# A helical minibinder on a fungal phosphatase's tyrosine-rich surface

The surface this binder covers is made mostly of loops bearing exposed tyrosines, with a polar stretch of helix alongside. It belongs to a phosphotyrosine protein phosphatase I domain-containing protein from Agaricomycotina. The binder has 84 residues in three helices.

Target sequence: MASTSDAPQLKVLIVCLGNICRSPMGEAVLQDIAKKRGLDIVVDSCGTAGYHVGDEPDERTIAVCQKHGVPISSHARKVAKSDFTQFTHILASDENNFKNLISIKPENATAEVRLWGSYLDGKSIPDPYYGRTNAFENVFQQCVRLSNAFLDDVTAKANL

Starting binder: QMTLEEIIEEFKEDLKVFIQRMKDTLKRKIKKAEKNGTELSPEEIEKLLKKFVKDFLHPLFKFLNNLSNLASHDFEEIFESLFQ

Co-folded model of the target and the binder:
Amino acid sequence: MASTSDAPQLKVLIVCLGNICRSPMGEAVLQDIAKKRGLDIVVDSCGTAGYHVGDEPDERTIAVCQKHGVPISSHARKVAKSDFTQFTHILASDENNFKNLISIKPENATAEVRLWGSYLDGKSIPDPYYGRTNAFENVFQQCVRLSNAFLDDVTAKANL
Amino acid sequence: QMTLEEIIEEFKEDLKVFIQRMKDTLKRKIKKAEKNGTELSPEEIEKLLKKFVKDFLHPLFKFLNNLSNLASHDFEEIFESLFQ
């Protein structure tokens, strides 16, 4: 199905702490699912902290995306105030990320800022960085569920 | 919401994992160099140190972010300003 040119394009920003584990994975998964649905959306990711700026995703993030045939390519960046007017949706990976985003949100923000889990079950995505075996696979599967929940919500609203 | 004690305990556990990973990485790199009859180059050493610093900063910023939830101040922002 071709998307209509009349609907405003979805521009979605996925946010975590360092932008090397959860948010690059979420970016890759959401973009892949949207593409498979035939949806023309822009997806990006960033971090609330800057200590990984310029880095590629964590090798474990890359590995799990490759395992599932999901393309991933990004370089870490820190959230900027301009993101709040350039994106339609800013999706926090966890409650800390959400609180950080709200604390810096400018008065002229137009983006809808939400916990990503608020589209499904209200749960945060756990930080897998020092997690146990299969932590990255668990986050991948959660990103799939969250991506589907988000896309279901926004496409239903567009069809009203 | 995490208590202060839970926040401190999580940070301590993350540091234990960091130290173990650093040790394992060093042992692996040194053993590989010995097997090849070589030494770690200055470039390889710099890369390892940069990685270890970043690996340490991850639990530190997570700790500071959790503390921000308990207090009115943004500890992450305060910490970062110290290095400008």

All structures and binding effects here come from calculation rather than experiment.

At the start, the binder's helix 1 rests against the target's Tyr130. Helix 2 runs past the target's Tyr129, Tyr51 and Leu17 to reach its Asn96, Lys99 and Asn100. Each variant is made from the best design so far and compared with it.

## Helix 2 and the tyrosine loops

The first variant, E43K, reverses the charge of a helix 2 glutamate that has no lasting contact with the target. Computed binding stays about level. The lysine finds no partner either, so charge probably matters little here, and the starting design stays.

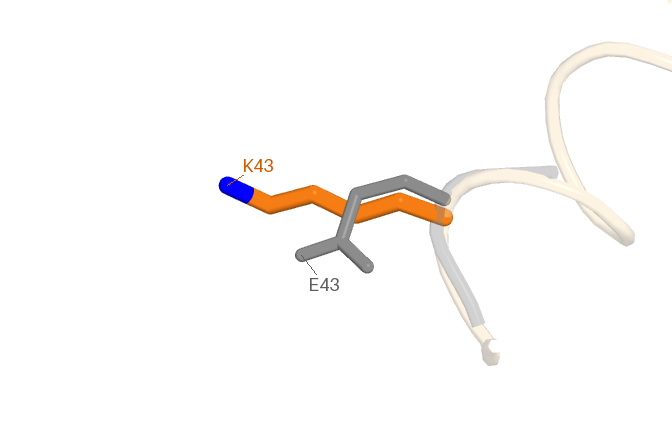
E43K, with the old binder overlaid on the new pose and no target residue near enough to draw; close-ups show old side chains gray, new ones orange and target residues blue. In every panel, a dashed line is a polar contact in that particular model; the discussion ignores those that don't recur across predictions.

In V17A/D55T/E80A, the binder's Val17 starts out against the target's Tyr130, and its Asp55 hydrogen-bonds to Tyr129 and, through the backbone, to Tyr130. Glu80, in helix 3, only grazes the target's Lys78. Computed binding goes down, and no reliable pose emerges. Trimming valine may remove packing, and branched threonine suits helices poorly, but these effects cannot be separated.

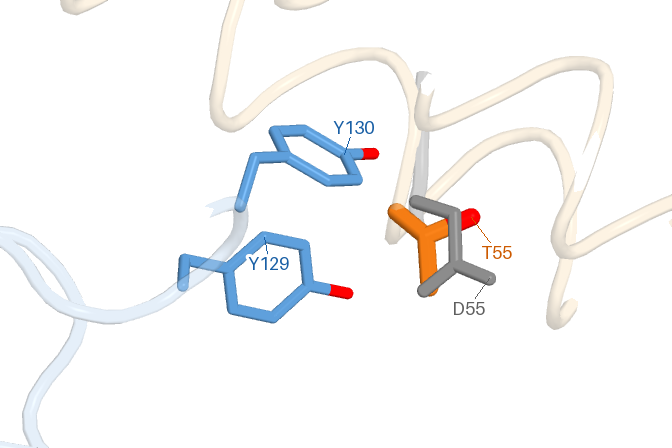
D55T beside the target's Tyr129 and Tyr130.

F56N/L57V/E80D alters Phe56, which brushes the target's Tyr130, Leu57, which packs against its Tyr51, and the peripheral Glu80. This variant is far inferior by the score, and its placement is uncertain. Phe56 hardly meets the target, so it may instead support the binder's own core, a job that polar asparagine would do badly.

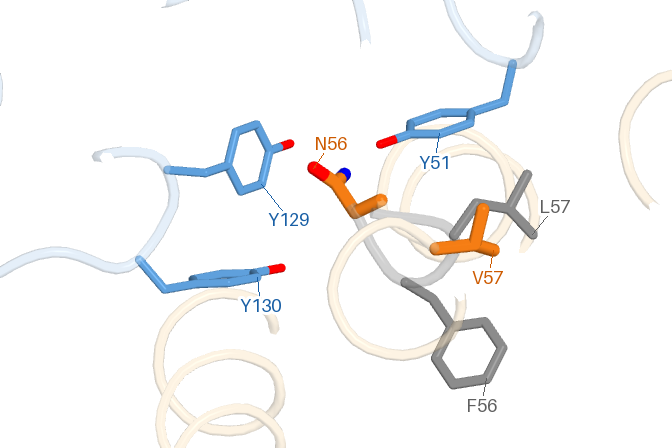
F56N and L57V, overlaid on the earlier pose, with the target's Tyr51, Tyr129 and Tyr130.

F56K/N65Y/D74E replaces Phe56 again, along with Asn65, which lies against the target's Asn96 and hydrogen-bonds to its Asn100. Asp74 sits in a binder loop with no steady contact. Computed binding goes down sharply, leaving no trustworthy pose. A charge at 56 could unsettle the fold, or a tyrosine at 65 could crowd the target's asparagines.

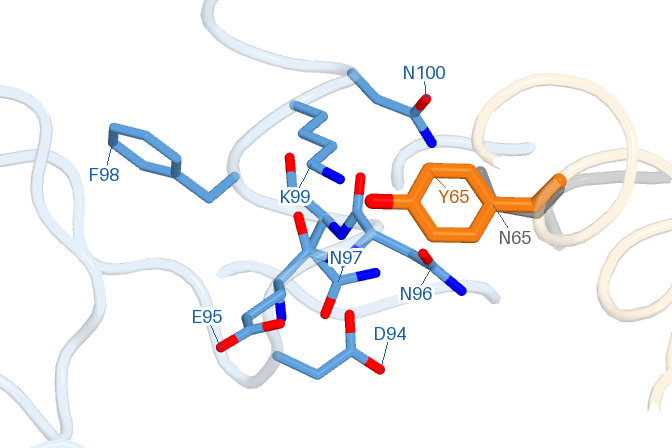
N65Y, overlaid on the earlier pose, near the target's Asn96, Lys99 and Asn100.

R21P changes a helix 1 arginine that packs on the target's Tyr130 and hydrogen-bonds to the backbone of Tyr129, despite lying near the target's positive Arg60. By the score the variant is inferior, and it cannot be placed with confidence. Proline cannot donate that hydrogen bond and tends to break helices, and either could explain the loss.

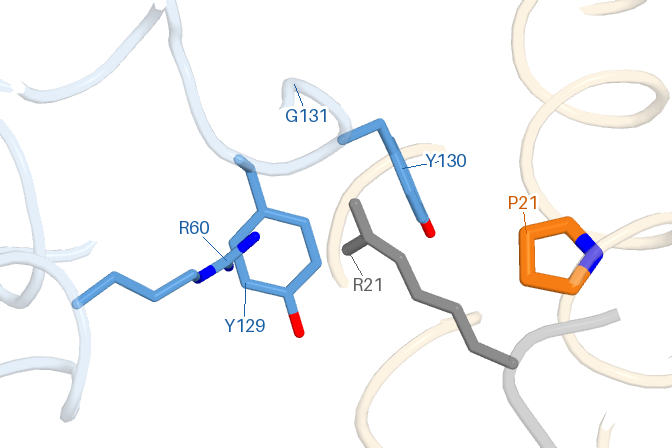
R21P with the target's Arg60, Tyr129, Tyr130 and Gly131.

D55E/F56L/E80A lengthens the binder's Asp55, the partner of the target's Tyr129, and replaces the lightly touching Phe56 and Glu80. Computed binding goes down, with no dependable pose. Glutamate's extra carbon may carry its acid group past the hydrogen-bonding position, though the other changes could contribute. The starting design remains the best so far.

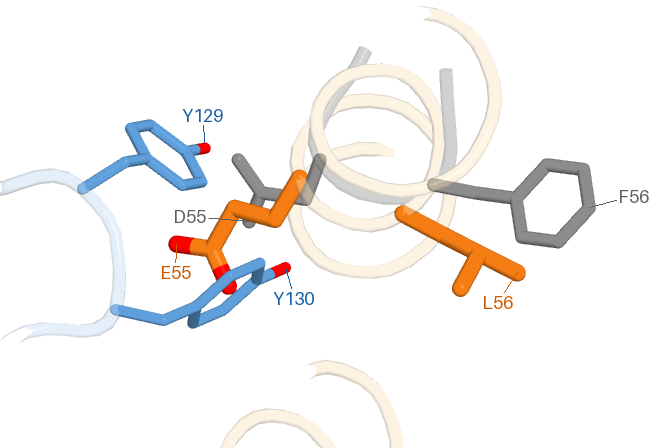
D55E and F56L near the target's Tyr129 and Tyr130.

## The asparagine patch and the middle of helix 2

N65D turns the amide that meets the target's Asn96 and Asn100 into an acid of nearly the same shape. Computed binding goes up, and the change is carried forward. Aspartate keeps the same packing and hydrogen bond, so the contacts alone do not explain the gain. Its charge may strengthen that bond or suit the target's nearby Lys99.

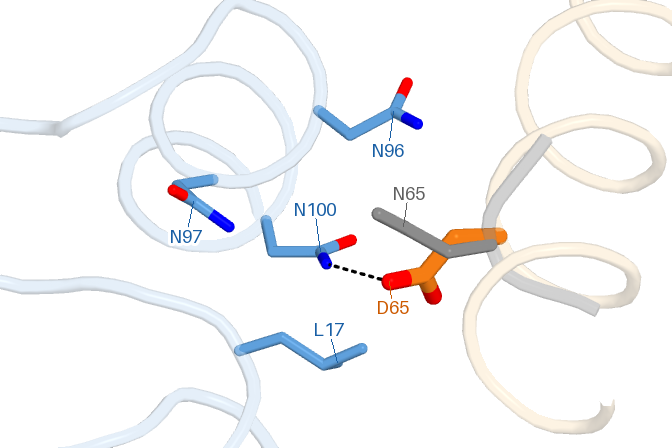
N65D among the target's Leu17, Asn96, Asn97 and Asn100.

P59A replaces a proline in the middle of helix 2 that lies against the target's Tyr130. The result is superior by the score, so the best design so far now carries N65D/P59A. Alanine touches the same tyrosine. The benefit probably comes from the backbone, since alanine restores a helical hydrogen bond that proline cannot make while remaining small.

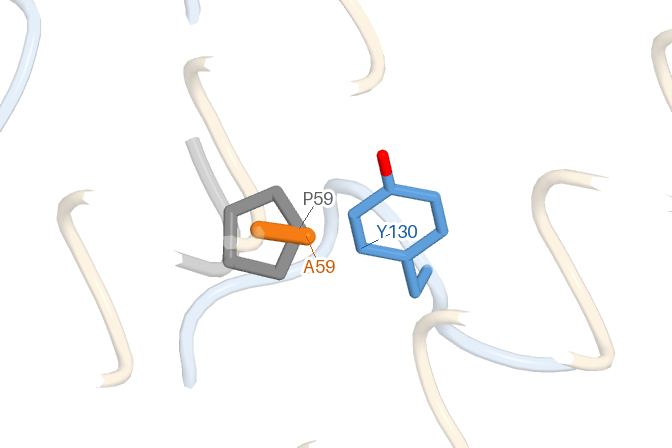
P59A against the target's Tyr130.

D55N/H58F/N66Q changes three polar binder residues. Asp55 bonds to the target's Tyr129 and Tyr130, and Asn66 to its Asn96. His58 packs among all three target tyrosines and hydrogen-bonds to Tyr51 and Asp127. Computed binding goes down steeply, and no reliable pose is found. Phenylalanine offers a ring without histidine's hydrogen-bonding nitrogens, a plausible cause that this variant does not isolate.

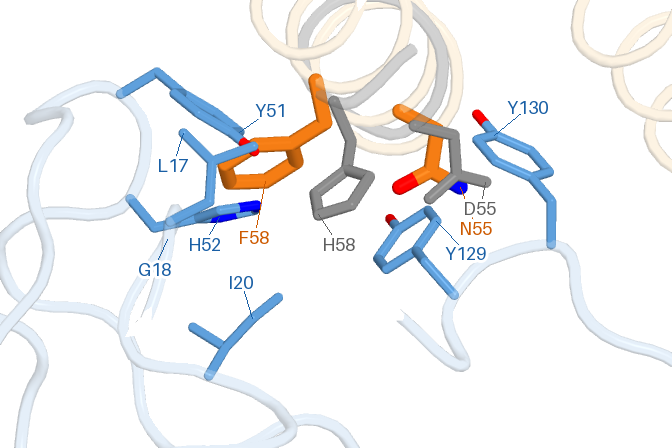
H58F and D55N, overlaid on the earlier pose, with the target's Leu17, Tyr51, His52, Tyr129 and Tyr130.

In D14E/L57M/D65F, the outgoing residues touch the target's Tyr130, Tyr51 and asparagine pair, respectively. The variant is much inferior by the score. Glu14 keeps its contact, but Met57 loses hold of Tyr51. Phe65 packs on the target's Leu17, Thr48, Ala49 and Asn100, giving up the hydrogen bond and the Asn96 contact.

Elsewhere, the binder's Lys62 gains packing on the target's Leu17 and a salt bridge to Asp127, and the backbone of its Ala59 bonds to Tyr130. These additions apparently fail to offset the losses: more contacts need not mean better predicted binding.

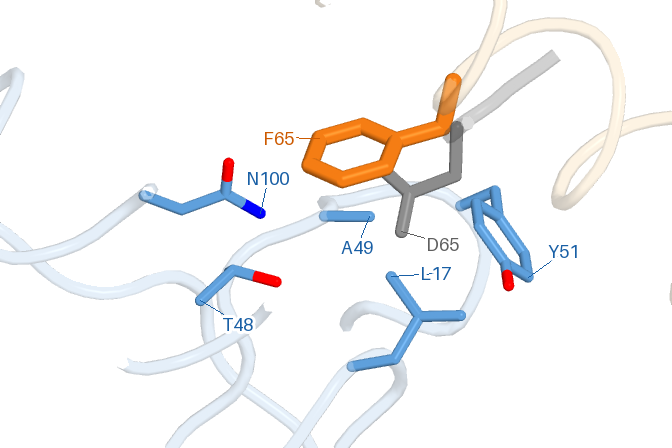
D65F, with the old binder overlaid on the new pose, near the target's Leu17, Thr48, Ala49, Tyr51 and Asn100.

## Along the edges of the interface

D14N removes the charge from a helix 1 residue resting on the target's Tyr130. Computed binding is essentially unchanged, and the change is not kept. Asparagine packs in the same place, suggesting that the charge is dispensable. Small shifts elsewhere seem to cancel: for example, the binder's Ala59 gains a backbone bond to Tyr130 while its Phe18 loses contact with that ring.

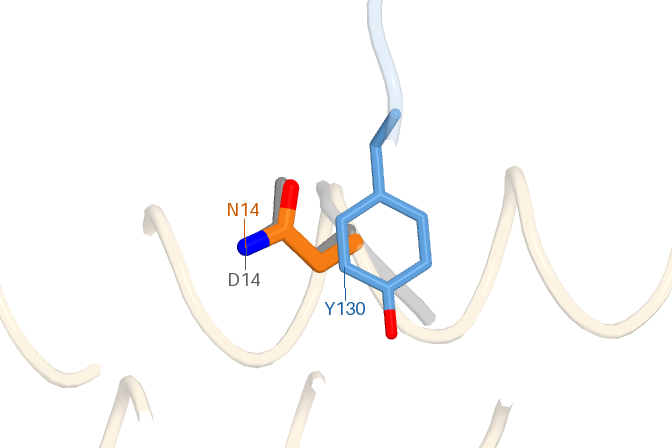
D14N next to the target's Tyr130.

A59K/F61L/N69D alters Ala59, against the target's Tyr130, Phe61, against its Tyr51, and Asn69, which bonds to its Asn96 and packs on Lys99. Computed binding goes down by a wide margin, and the pose is uncertain. Lysine may be too long for position 59, or leucine may cover Tyr51 less well. Any attraction between Asp69 and Lys99 does not rescue the combination.

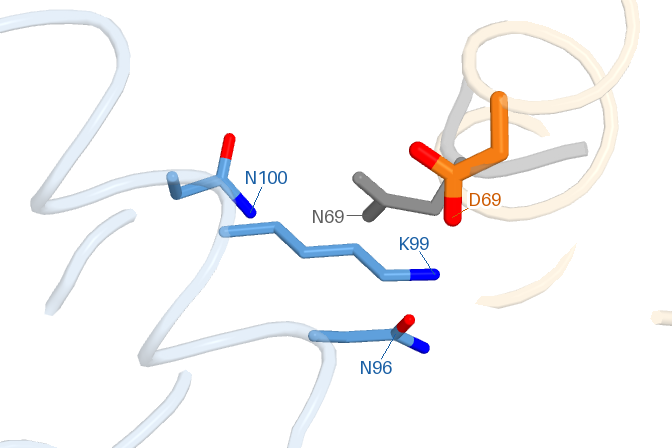
N69D facing the target's Asn96, Lys99 and Asn100.

V17I/K35E/N69S enlarges Val17 beside the target's Tyr130, reverses the charge of Lys35 away from the interface, and shortens Asn69 beside the target's Asn96 and Lys99. The score puts it about even with the best design so far, which stays. Ile17 still packs on Tyr130 and Glu35 has no steady partner. Ser69 keeps the hydrogen bond but loses Lys99, so that packing may be minor.

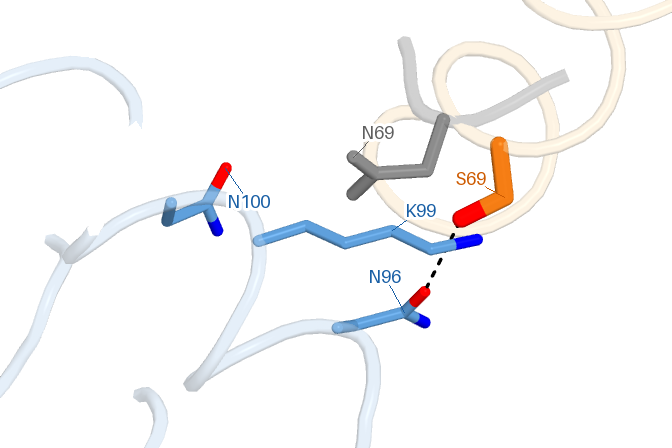
N69S with the target's Asn96, Lys99 and Asn100.

K62I swaps a lysine that just skims the target's Leu17 and Asp127 for a hydrophobic residue. Computed binding hardly moves, and the change is set aside. Isoleucine stays on the margin, now also grazing Tyr130, and probably buries too little surface to help. The binder's Phe61 picks up the target's Ala49, while its Asn69 loses the bond to Asn96.

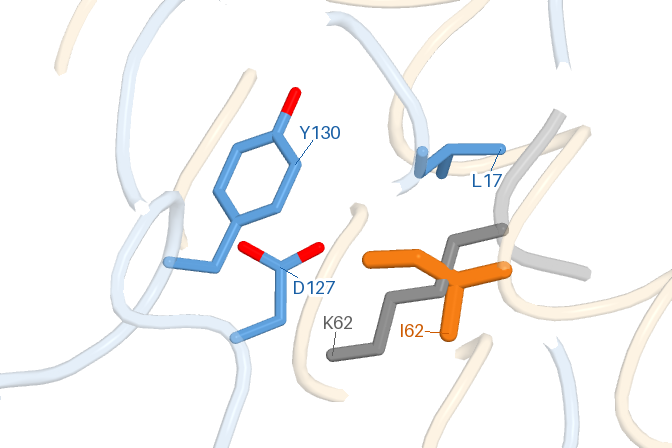
K62I near the target's Leu17, Asp127 and Tyr130.

## Around the target's Tyr129 and Tyr130

D55S/F61Y/F75P changes the binder's Asp55, bonded to the target's Tyr129 and by its backbone to Tyr130, and Phe61, packed on the target's Tyr51. Phe75, in helix 3, makes no steady contact. This variant is superior by the score, and all three changes are carried forward.

Ser55 keeps the earlier contacts and adds a hydrogen bond to Tyr130, perhaps because its short hydroxyl side chain fits closely against the loop. Tyr61 spreads across the target's Leu17, Ala49 and Tyr51, while Pro75 stays off the interface. Either of the first two could account for the gain, but none is tested alone.

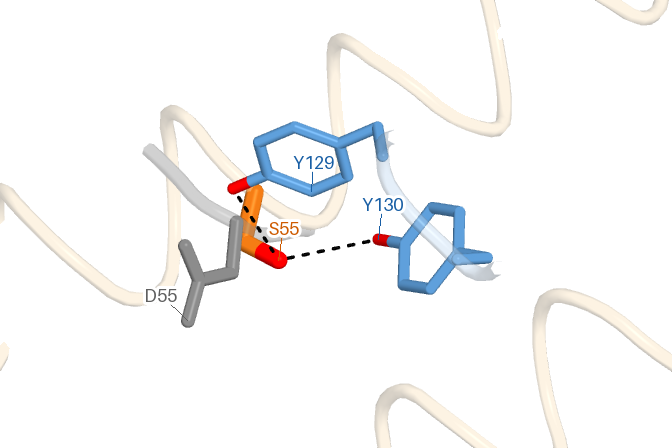
D55S beside the target's Tyr129 and Tyr130.

R21M removes the positive charge near the target's Arg60, replacing the arginine that packs on Tyr130 and bonds to the Tyr129 backbone. Computed binding goes down. Methionine retains the packing but cannot make the hydrogen bond. As with proline, losing that bond appears to cost more than is gained by relieving the repulsion.

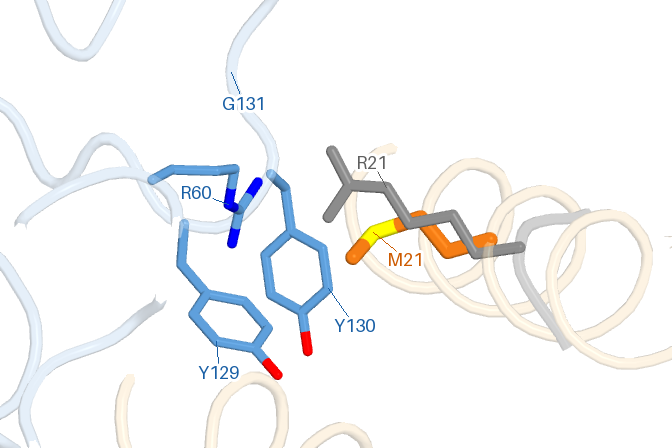
R21M with the target's Arg60, Tyr129, Tyr130 and Gly131.

R21K/S55R/K62R changes Arg21 and Ser55, both hydrogen-bonded to the target's tyrosine loop, and Lys62, which lightly touches its Leu17 and Asp127. By the score, the variant is far inferior. Lys21 makes no steady contact, suggesting that charge alone cannot replace arginine's reach and geometry. Arg55 keeps the packing and backbone bond but loses serine's other hydrogen bonds. Arg62 forms a salt bridge with Asp127, which apparently cannot compensate.

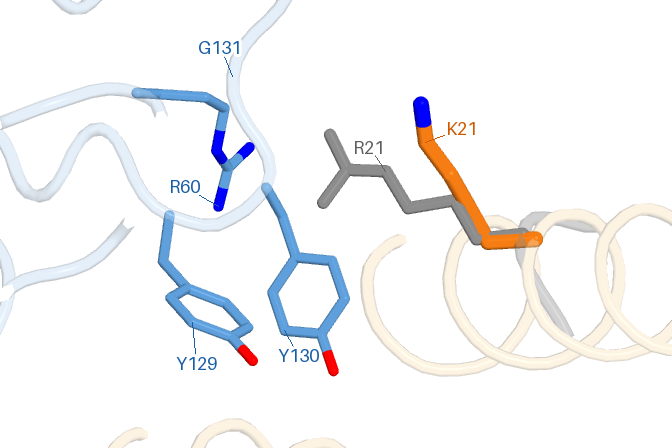
R21K near the target's Arg60, Tyr129, Tyr130 and Gly131.

## The whole interface

The best design overall carries D55S/P59A/F61Y/N65D/F75P. Its computed binding is far superior to that of the starting design, and its interface is predicted with confidence.

Final binder: QMTLEEIIEEFKEDLKVFIQRMKDTLKRKIKKAEKNGTELSPEEIEKLLKKFVKSFLHALYKFLDNLSNLASHDPEEIFESLFQ

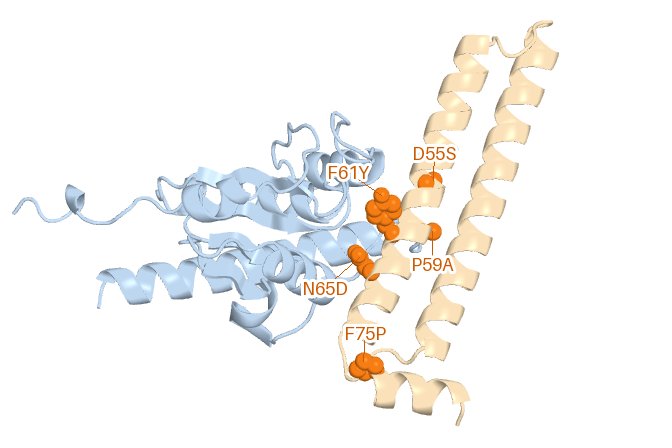
The final complex, with the target pale blue, the binder pale orange and side chains that differ from the start as orange spheres.

The predictions favor a binder that surrounds the target's Tyr130, with packing from binder positions 14, 17 and 18, arginine at 21 to reach the Tyr129 backbone, and alanine rather than proline at 59. At the center, the best design uses serine at 55 to bond to both loop tyrosines and histidine at 58 to bond to the target's Tyr51 and Asp127. Leucine at 57 and an aromatic ring at 61 cover Tyr51. These central preferences are less certain, because they come only from combined changes.

Facing the target's Asn96 and Asn100, the predictions favor compact polar side chains: aspartate at 65, with hydrogen-bonding partners at 66 and 69. They argue against replacing Arg21 and, more tentatively, against aromatic rings at 65, long side chains at 55 or 59, and losing Phe56. Changing the charge at binder positions 14, 43 or 62 offers little predicted benefit.